Editing an antibody against a PAS domain

The target, a PAS domain S-box-containing protein from Catenuloplanes indicus (possibly just one domain of it): MAAAVMLPAGLSGADAETWLHEAPFGLLAQDDAADPRFVYANRTAQWLFGYDREEFTGLPSRLSAAAADRTARAEFLESVRRNGFVRGYRGLRVTREGRPFWTEDVTVWNLEAGQAALIPRWTDA

The starting antibody Fv: VH: QVQLQQPGAELVKPGASVKLSCKASGYTFETNYMNWVKQRPGQGLEWIGNIFAFGGRTHYNEKFKNKATLTVDTSSSTAYMQLSSLTSDDSAVYYCANLGRYKAYWGQGTLVTVSA VL: DIVMTQAAPSVPVTPGESVSISCRSSKSIDLSDPFNFLYWFLQRPGQSPQLLIYRVSNRASGVPDRFSGSGSGTAFTLRISRVEAEDVGVYYCLQGSNKSATFGAGTKLELK

Predicted starting complex, target first:
């Protein structure tokens, strides 16, 4: 829903995928395993978290959250699972190298087999 | 308070192998690369390769592809480099290093001396 | 493979002078790719290398502002204004990515 609203008019299929991959917002997806793992990150998310595509693929998504925030994040994601989506989430994240930062106004929603997140804004921690 | 702890020296015989260790602390080991660097006495620095600790993916300088083998033990936050078929050309200081986009941390180096 | 060339193996300097150290790559370095890096390191006698500059022009934490980096494409420069005795050592550039890295041969800064 949110991704479809953000697409330029007339885009579909491969053009829409390219546009989302190159969008100025972060876009992430994870699977629904017991310890969920990233399955997609667009270029902005790769830059923001400091992982390239190969590093992101299969990485446990909990490793992108600050250790102190991981319990709250797990509770939040369970809430999303029950409710379908949540907007306005703020999470303390860490880059590959350990630099903390905030993701702001995050939308998280259920996929058929996992969850996705759209990160429109971030600030230094 | 990042630290990369390496043994100071190793004395080895030609033709043998040696396994050098680098114990990391002060950062999340799993999400970082460990890099290895060679420096012969009086010479410059040479990058040997790196390993991404989660999953153990490696990249090697072609020059060292048949000399060095990089591994990790994530439970102990320790990276290893095995050097095989040692010759006098392998006598050098070997550094481990965490080389990030914004920071770099180096071990103190291990002096490997290959002597009959 | 990219070759990094530091043409001057040594540079003599008097304290208080300014000096520039050059590093050239055999291919253009695409710095619009955030995963490509270009570092400058100082190795003082008997010590491990220490980071001075990351991503061409950014000083590492604790590095005095008399150190600055610049460059693009194939040509990169480390500038040291008002050289001090503690600045003696060998300066290395390093370029690379998560997949490969290459040092320059080093430039030794010596007091006259």
């Amino acid at each position: 829903m949110a991704a479809a609203v953000m697409l330029p008019a007339g885009l579909s299929g491969a053009d829409a995928e390219t546009w989302l991959h190159e969008a100025p917002f972060g876009l992430l997806a994870q699977d629904d395993a017991a310890d969920p793992r990233f399955v997609y990150a667009n270029r902005t998310a790769q830059w923001l978290f400091g992982y390239d595509r190969e590093e992101f693929t299969g990485l446990p998504s909990r490793l992108s959250a600050a250790a102190a925030d991981r319990t709250a994040r797990a509770e939040f994601l369970e809430s999303v699972r029950r409710n379908g989506f949540v907007r306005g989430y703020r999470g303390l994240r860490v880059t590959r190298e350990g630099r903390p930062f905030w993701t702001e106004d995050v939308t998280v929603w259920n996929l058929e087999a996992g969850q996705a997140a759209l990160i429109p804004r971030w600030t230094d921690a | 308070q990042v630290q990369l702890q390496q043994p100071g020296a190793e004395l080895v015989k030609p033709g043998a192998s040696v396994k050098l260790s680098c114990k990391a602390s002060g950062y999340t080991f799993e999400t970082n690369y460990m890099n290895w660097v060679k420096q012969r006495p009086g010479q410059g620095l040479e990058w040997i390769g790196n390993i991404f600790a989660f999953g153990g993916r490696t990249h090697y300088n072609e020059k060292f592809k048949n000399k060095a083998t990089l591994t990790v033990d994530t439970s102990s936050s320790t990276a290893y480099m095995q050097l095989s078929s040692l010759t006098s050309d392998d006598s050098a200081v070997y550094y481990c290093a965490n080389l990030g986009r914004y920071k770099a941390y180096w071990g103190q180096g291990t002096l490997v001396t290959v002597s009959a | 493979d990219i070759v990094m060339t530091q043409a001057a193996p040594s540079v003599p300097v008097t304290p208080g002078e300014s000096v520039s150290i050059s590093c050239r790559s055999s291919k253009s370095i695409d710095l619009s790719d955030p995963f490509n890096f270009l570092y400058w390191f100082l190795q003082r006698p008997g010590q491990s290398p220490q980071l001075l500059i990351y991503r061409v022009s950014n000083r590492a934490s604790g590095v005095p502002d008399r150190f600055s980096g610049s460059g693009s494409g194939t040509a990169f420069t480390l500038r040291i204004s008002r050289v001090e005795a503690e600045d003696v050592g060998v300066y290395y550039c390093l370029q690379g990515s998560n997949k490969s890295a290459t040092f320059g041969a080093g430039t030794k800064l010596e007091l006259k």

The site is mostly loops, which supply R37, G50, Y51, D52, G58, L59, P60, R96 and E97. Helices contribute E54, E55 and L63, and a strand adds R99. Target residues have no prefix, while H: and L: mark the antibody's heavy and light chains, each numbered sequentially.

All structures and binding outcomes here are computed, not measured. Each variant is built on the current lead, the best design so far, and compared with it.

We begin with H:T31V + L:F35W. H:T31 sits against Y51, L63 and R96 and hydrogen bonds to the R96 backbone, while L:F35 lies across Q46, G50, Y51 and D52. Relative to the starting design, the pair is predicted to strongly disfavor complex formation. No reliable pose emerges. Valine lacks threonine's hydroxyl and tryptophan adds bulk, so either could be responsible.

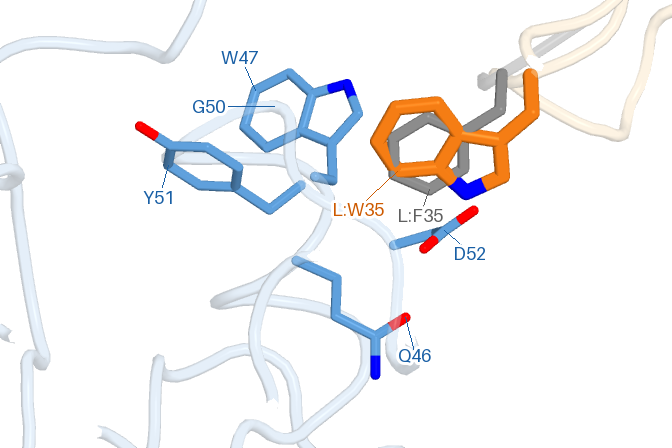
L:F35W near Q46, G50, Y51 and D52, with the old side chain gray, the new one orange and target residues blue. Throughout, dashed lines are the polar contacts of just the one model drawn; the text counts only contacts that most of the models share.

L:F35Y changes only the ring that covers Q46 and G50 through D52. If you make this edit, predicted binding goes down. The model cannot place the complex with confidence, but perhaps the added hydroxyl finds no room or partner there.

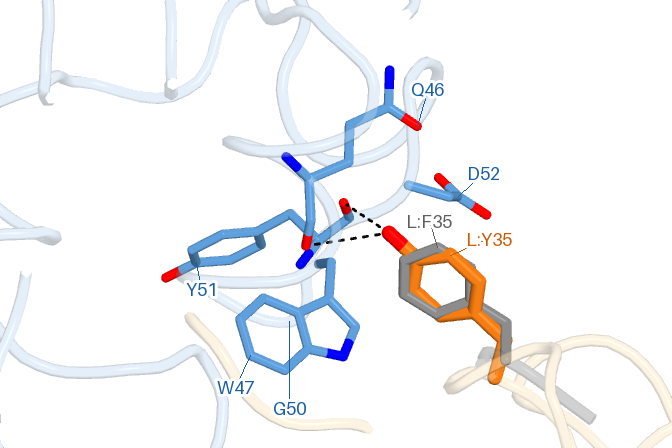
L:F35Y beside Q46, G50, Y51 and D52.

L:F35L + L:N98I replaces that ring again, along with an asparagine in CDR-L3 that hydrogen bonds to E55. Here's what the pair does: it sharply lowers predicted affinity. The pose is uncertain. Isoleucine cannot hydrogen bond to a carboxylate, a plausible cost, though the leucine may contribute too.

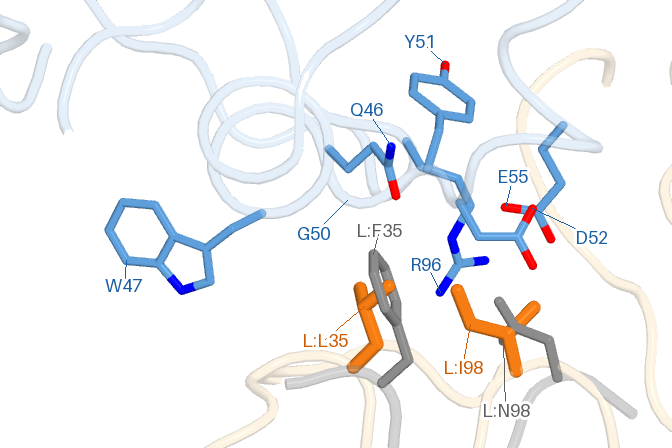
L:F35L + L:N98I with G50, Y51, D52 and E55.

H:F52L + L:F35L exchanges two rings for leucines. H:F52, in CDR-H2, rests on Y51, E55 and R96, so both rings border Y51. The way I read the prediction, this is a large loss for binding. Without a trustworthy structure, I can only guess that too much flat contact surface disappears.

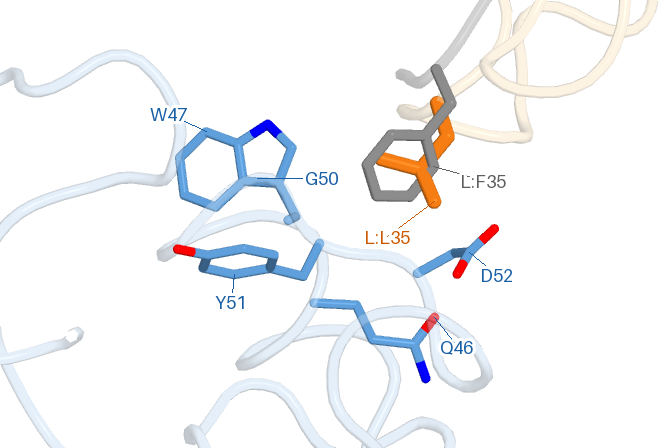
L:F35L near Q46, G50, Y51 and D52.

H:K103F alters a CDR-H3 lysine that has no consistent contact with the target. The model suggests that it leaves affinity higher than before. The new ring settles against E97, probably adding useful surface where the flexible lysine offered little. This variant becomes the current lead.

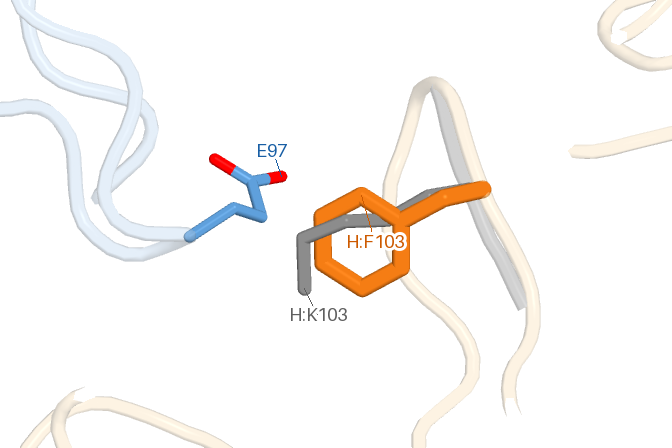
H:K103F next to E97.

H:T31K + H:Y102W changes the threonine nestled among Y51, L63 and R96, plus a tyrosine that only grazes R99. This mutant's predicted classification is strongly affinity-reducing. No dependable pose comes back. A long, positive lysine may fit poorly beside R96, but its effect cannot be separated from the tryptophan's.

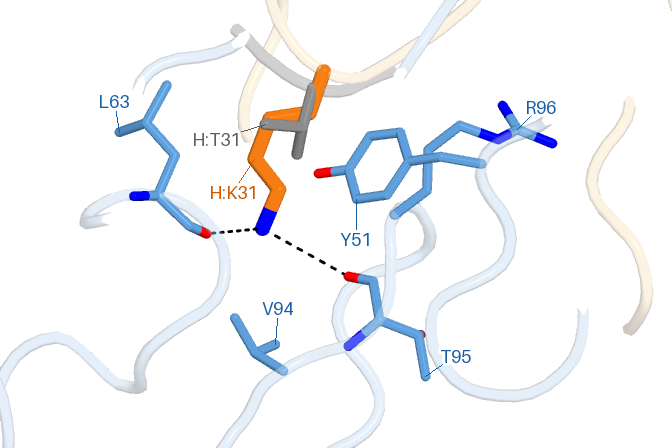
H:T31K among Y51, L63 and R96.

Next comes H:R101L + L:F35V. In the current lead, H:R101 hydrogen bonds to the W47 backbone and holds E97 through packing, a salt bridge and a main-chain hydrogen bond. L:F35 still covers Q46 and G50 through D52. Relative to that lead, the pair seems to disfavor complex formation in the model.

Leucine keeps the packing and main-chain bond with E97 but loses both polar side-chain interactions, and valine makes no lasting contact. Elsewhere, H:F54 picks up G58 while L:N98 releases E55. The lost polar contacts may explain the decline.

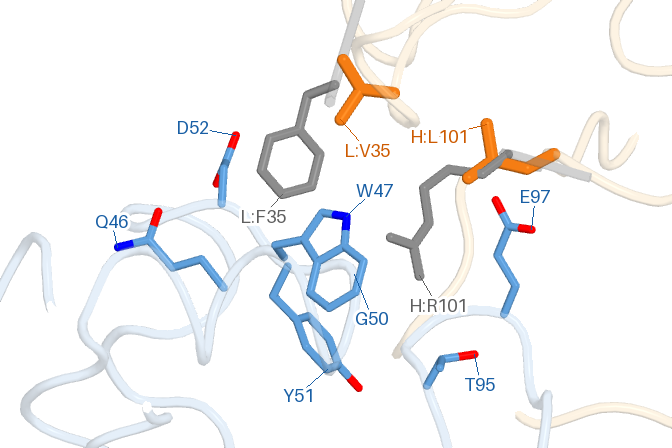
H:R101L + L:F35V with W47, Y51, D52 and E97.

H:T31D + L:F35V revisits the threonine bonded to R96 and the ring beside Y51. If you make these edits, expected binding drops steeply. The placement is unresolved. Aspartate might seem a natural partner for R96, but the threonine's bond is to the backbone, and a charge may be unwelcome against Y51 and L63. The valine remains a suspect too.

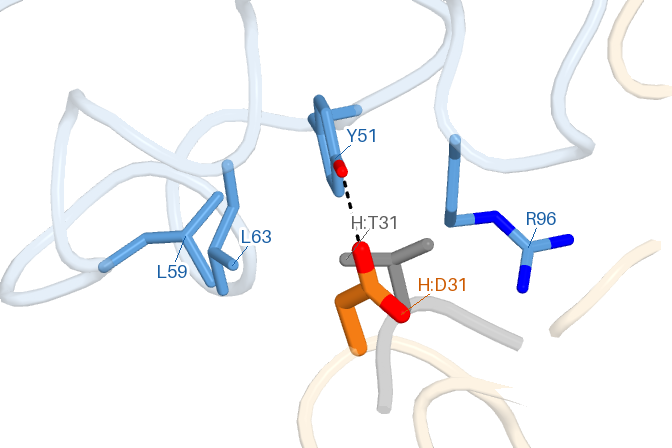
H:T31D near Y51, L63 and R96.

H:Y102L + L:N98F replaces the tyrosine brushing R99 and the asparagine bonded to E55. Here's what that does in the model: it greatly lowers affinity. There is no convincing pose to inspect. Like isoleucine, phenylalanine offers E55 no hydrogen bond, though it too arrives with another edit.

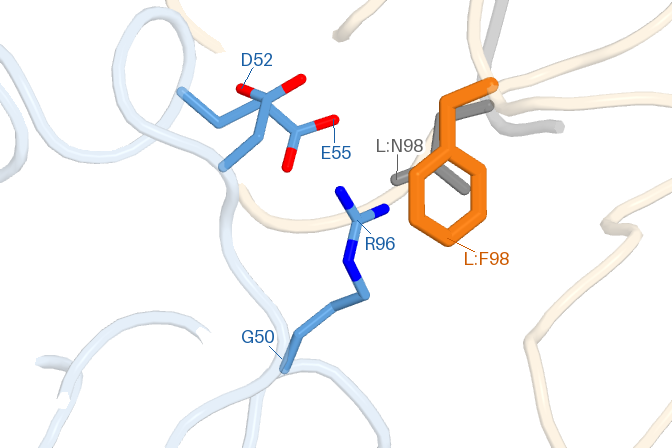
L:N98F near G50, D52, E55 and R96.

H:R101T + L:N98R removes the arginine engaging W47 and E97 and puts one in place of the asparagine facing E55. The way I see it, this is a predicted gain for binding. H:T101 bonds to E97 through both its hydroxyl and its backbone. L:R98 lies against E55, forms a salt bridge with it and hydrogen bonds to the G50 backbone.

Each glutamate now has a well-suited partner, which apparently outweighs L:R98 approaching the like-charged R96, H:F52 losing Y51 and L:F35 losing G50. Both edits join the current lead.

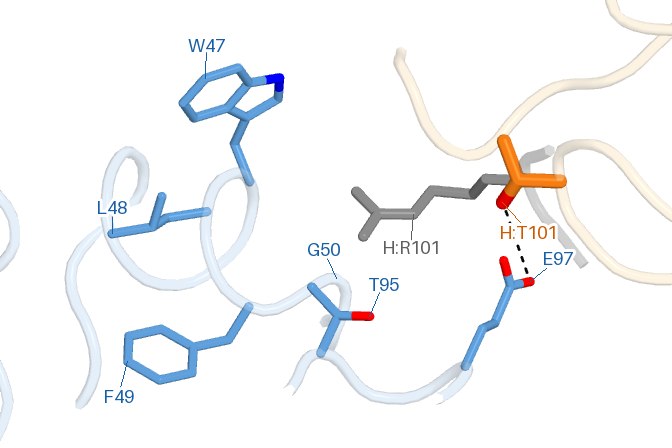
H:R101T with W47, G50 and E97.

H:F54W + L:F35I enlarges the CDR-H2 ring resting on L59 and P60 and replaces the light-chain ring, which now touches just Y51 and D52. The model suggests that affinity ends up higher than before. Tryptophan keeps L59 and P60 and adds a hydrogen bond to the G58 backbone, something phenylalanine's ring cannot do.

L:I35 makes no regular contact, and L:P34 leaves W47. The tryptophan is thus the likelier source of the gain, although neither edit is tested alone. Both carry forward.

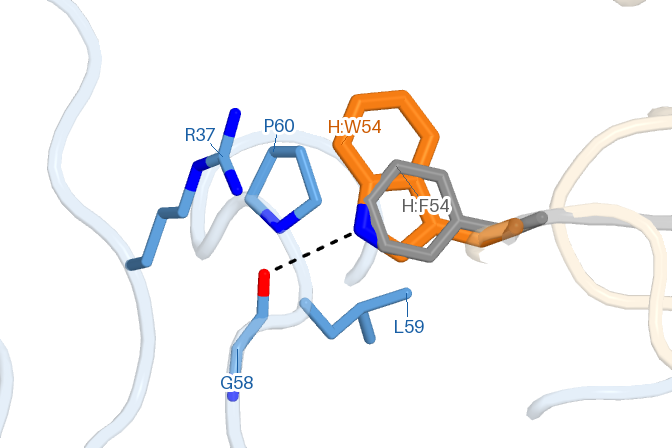
H:F54W beside G58, L59 and P60.

H:N32L replaces a CDR-H1 asparagine that hydrogen bonds to the R96 backbone. The computed classification for this mutant is affinity-reducing. Leucine touches E97 instead, and H:F52 loses contact with R96. Nonpolar packing seems a poor exchange for that hydrogen bond.

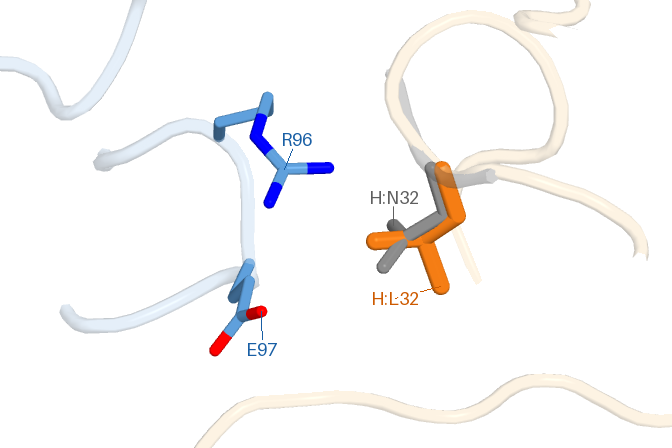
H:N32L near R96 and E97.

H:T31S + H:N32D makes small changes to two neighbors that both bond to R96, with H:T31 also touching Y51 and L63. Relative to the current lead, the pair is predicted to heavily disfavor complex formation. The model settles on no clear pose. Serine gives up a methyl group, and aspartate introduces a charge.

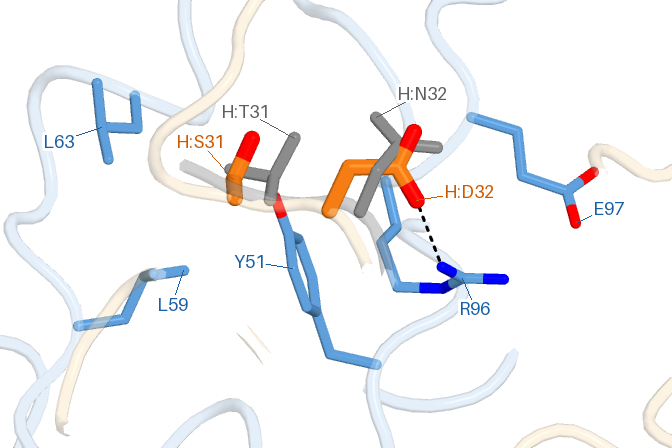
H:T31S + H:N32D with Y51, L63, R96 and E97.

H:N32D alone keeps the shape of the asparagine bonded to the R96 backbone. If you make this edit, predicted binding falls a long way. The pose is again unreliable. Aspartate, like leucine, lacks a side-chain hydrogen bond donor, and it may also repel E97. Since this edit alone is so costly, the previous variant says little about serine.

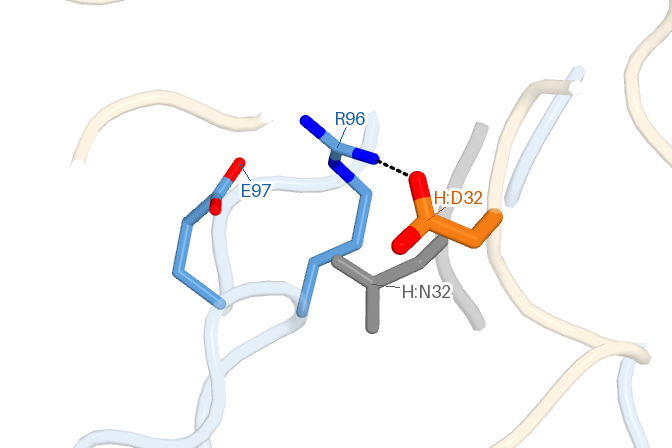
H:N32D beside R96 and E97.

H:F52K swaps out the ring that, in the current lead, once more spans Y51, E55 and R96. Here's what the edit does: it drastically lowers modelled affinity. No credible arrangement emerges. Lysine could in principle pair with E55, but it lacks a broad face and brings positive charge near R96.

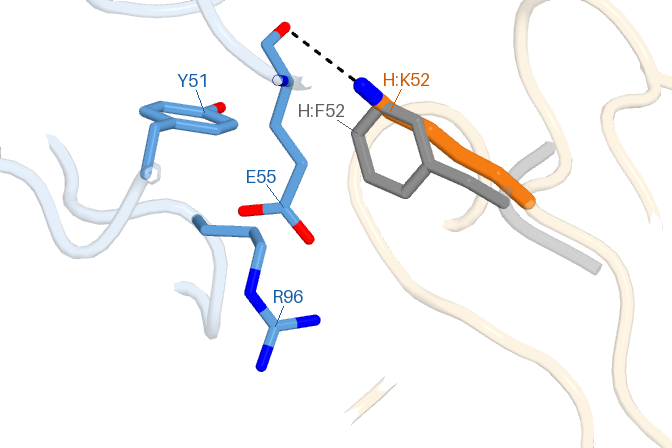
H:F52K among Y51, E55 and R96.

H:T101R restores the original arginine where threonine now bonds to E97 through side chain and backbone. As I read the model, it is a major loss for binding. Only the main-chain bond survives, and arginine's earlier salt bridge and W47 bond do not return. The hydroxyl's bond to E97 probably matters in this setting, though the contacts alone hardly explain so large a drop.

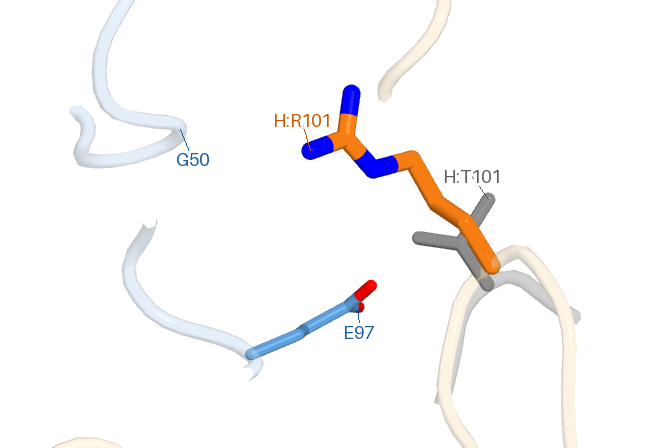
H:T101R near G50 and E97.

The best design overall carries H:F54W + H:R101T + H:K103F + L:F35I + L:N98R. It is predicted to bind far better than the start, with moderate confidence in the modelled interface.

Its sequence: VH: QVQLQQPGAELVKPGASVKLSCKASGYTFETNYMNWVKQRPGQGLEWIGNIFAWGGRTHYNEKFKNKATLTVDTSSSTAYMQLSSLTSDDSAVYYCANLGTYFAYWGQGTLVTVSA VL: DIVMTQAAPSVPVTPGESVSISCRSSKSIDLSDPINFLYWFLQRPGQSPQLLIYRVSNRASGVPDRFSGSGSGTAFTLRISRVEAEDVGVYYCLQGSRKSATFGAGTKLELK

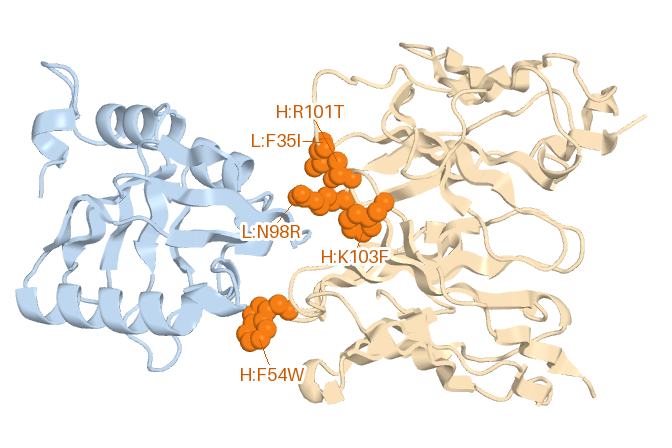
The final complex, with the target pale blue, the binder pale orange and side chains that differ from the start as orange spheres.

So what does this target want? Around Y51 and R96, the predictions favor a small polar threonine at H:31, a neutral hydrogen bond donor at H:32 and an aromatic ring at H:52, although H:31 is only ever edited alongside another position. Over G58, L59 and P60, they favor a large ring at H:54 that can also donate a hydrogen bond.

The glutamates appear to want polar partners. H:Y33 and L:R98 engage E55, H:R57 and L:K99 form salt bridges with E54, and E97 takes a short hydroxyl side chain at H:101 with a ring alongside at H:103.

The predictions argue against leucine or aspartate at H:32, lysine at H:52, a return to arginine at H:101 and, less directly, nonpolar residues at L:98. L:35 depends on context: tyrosine fares worse in the starting design, yet the best design manages without a contact there.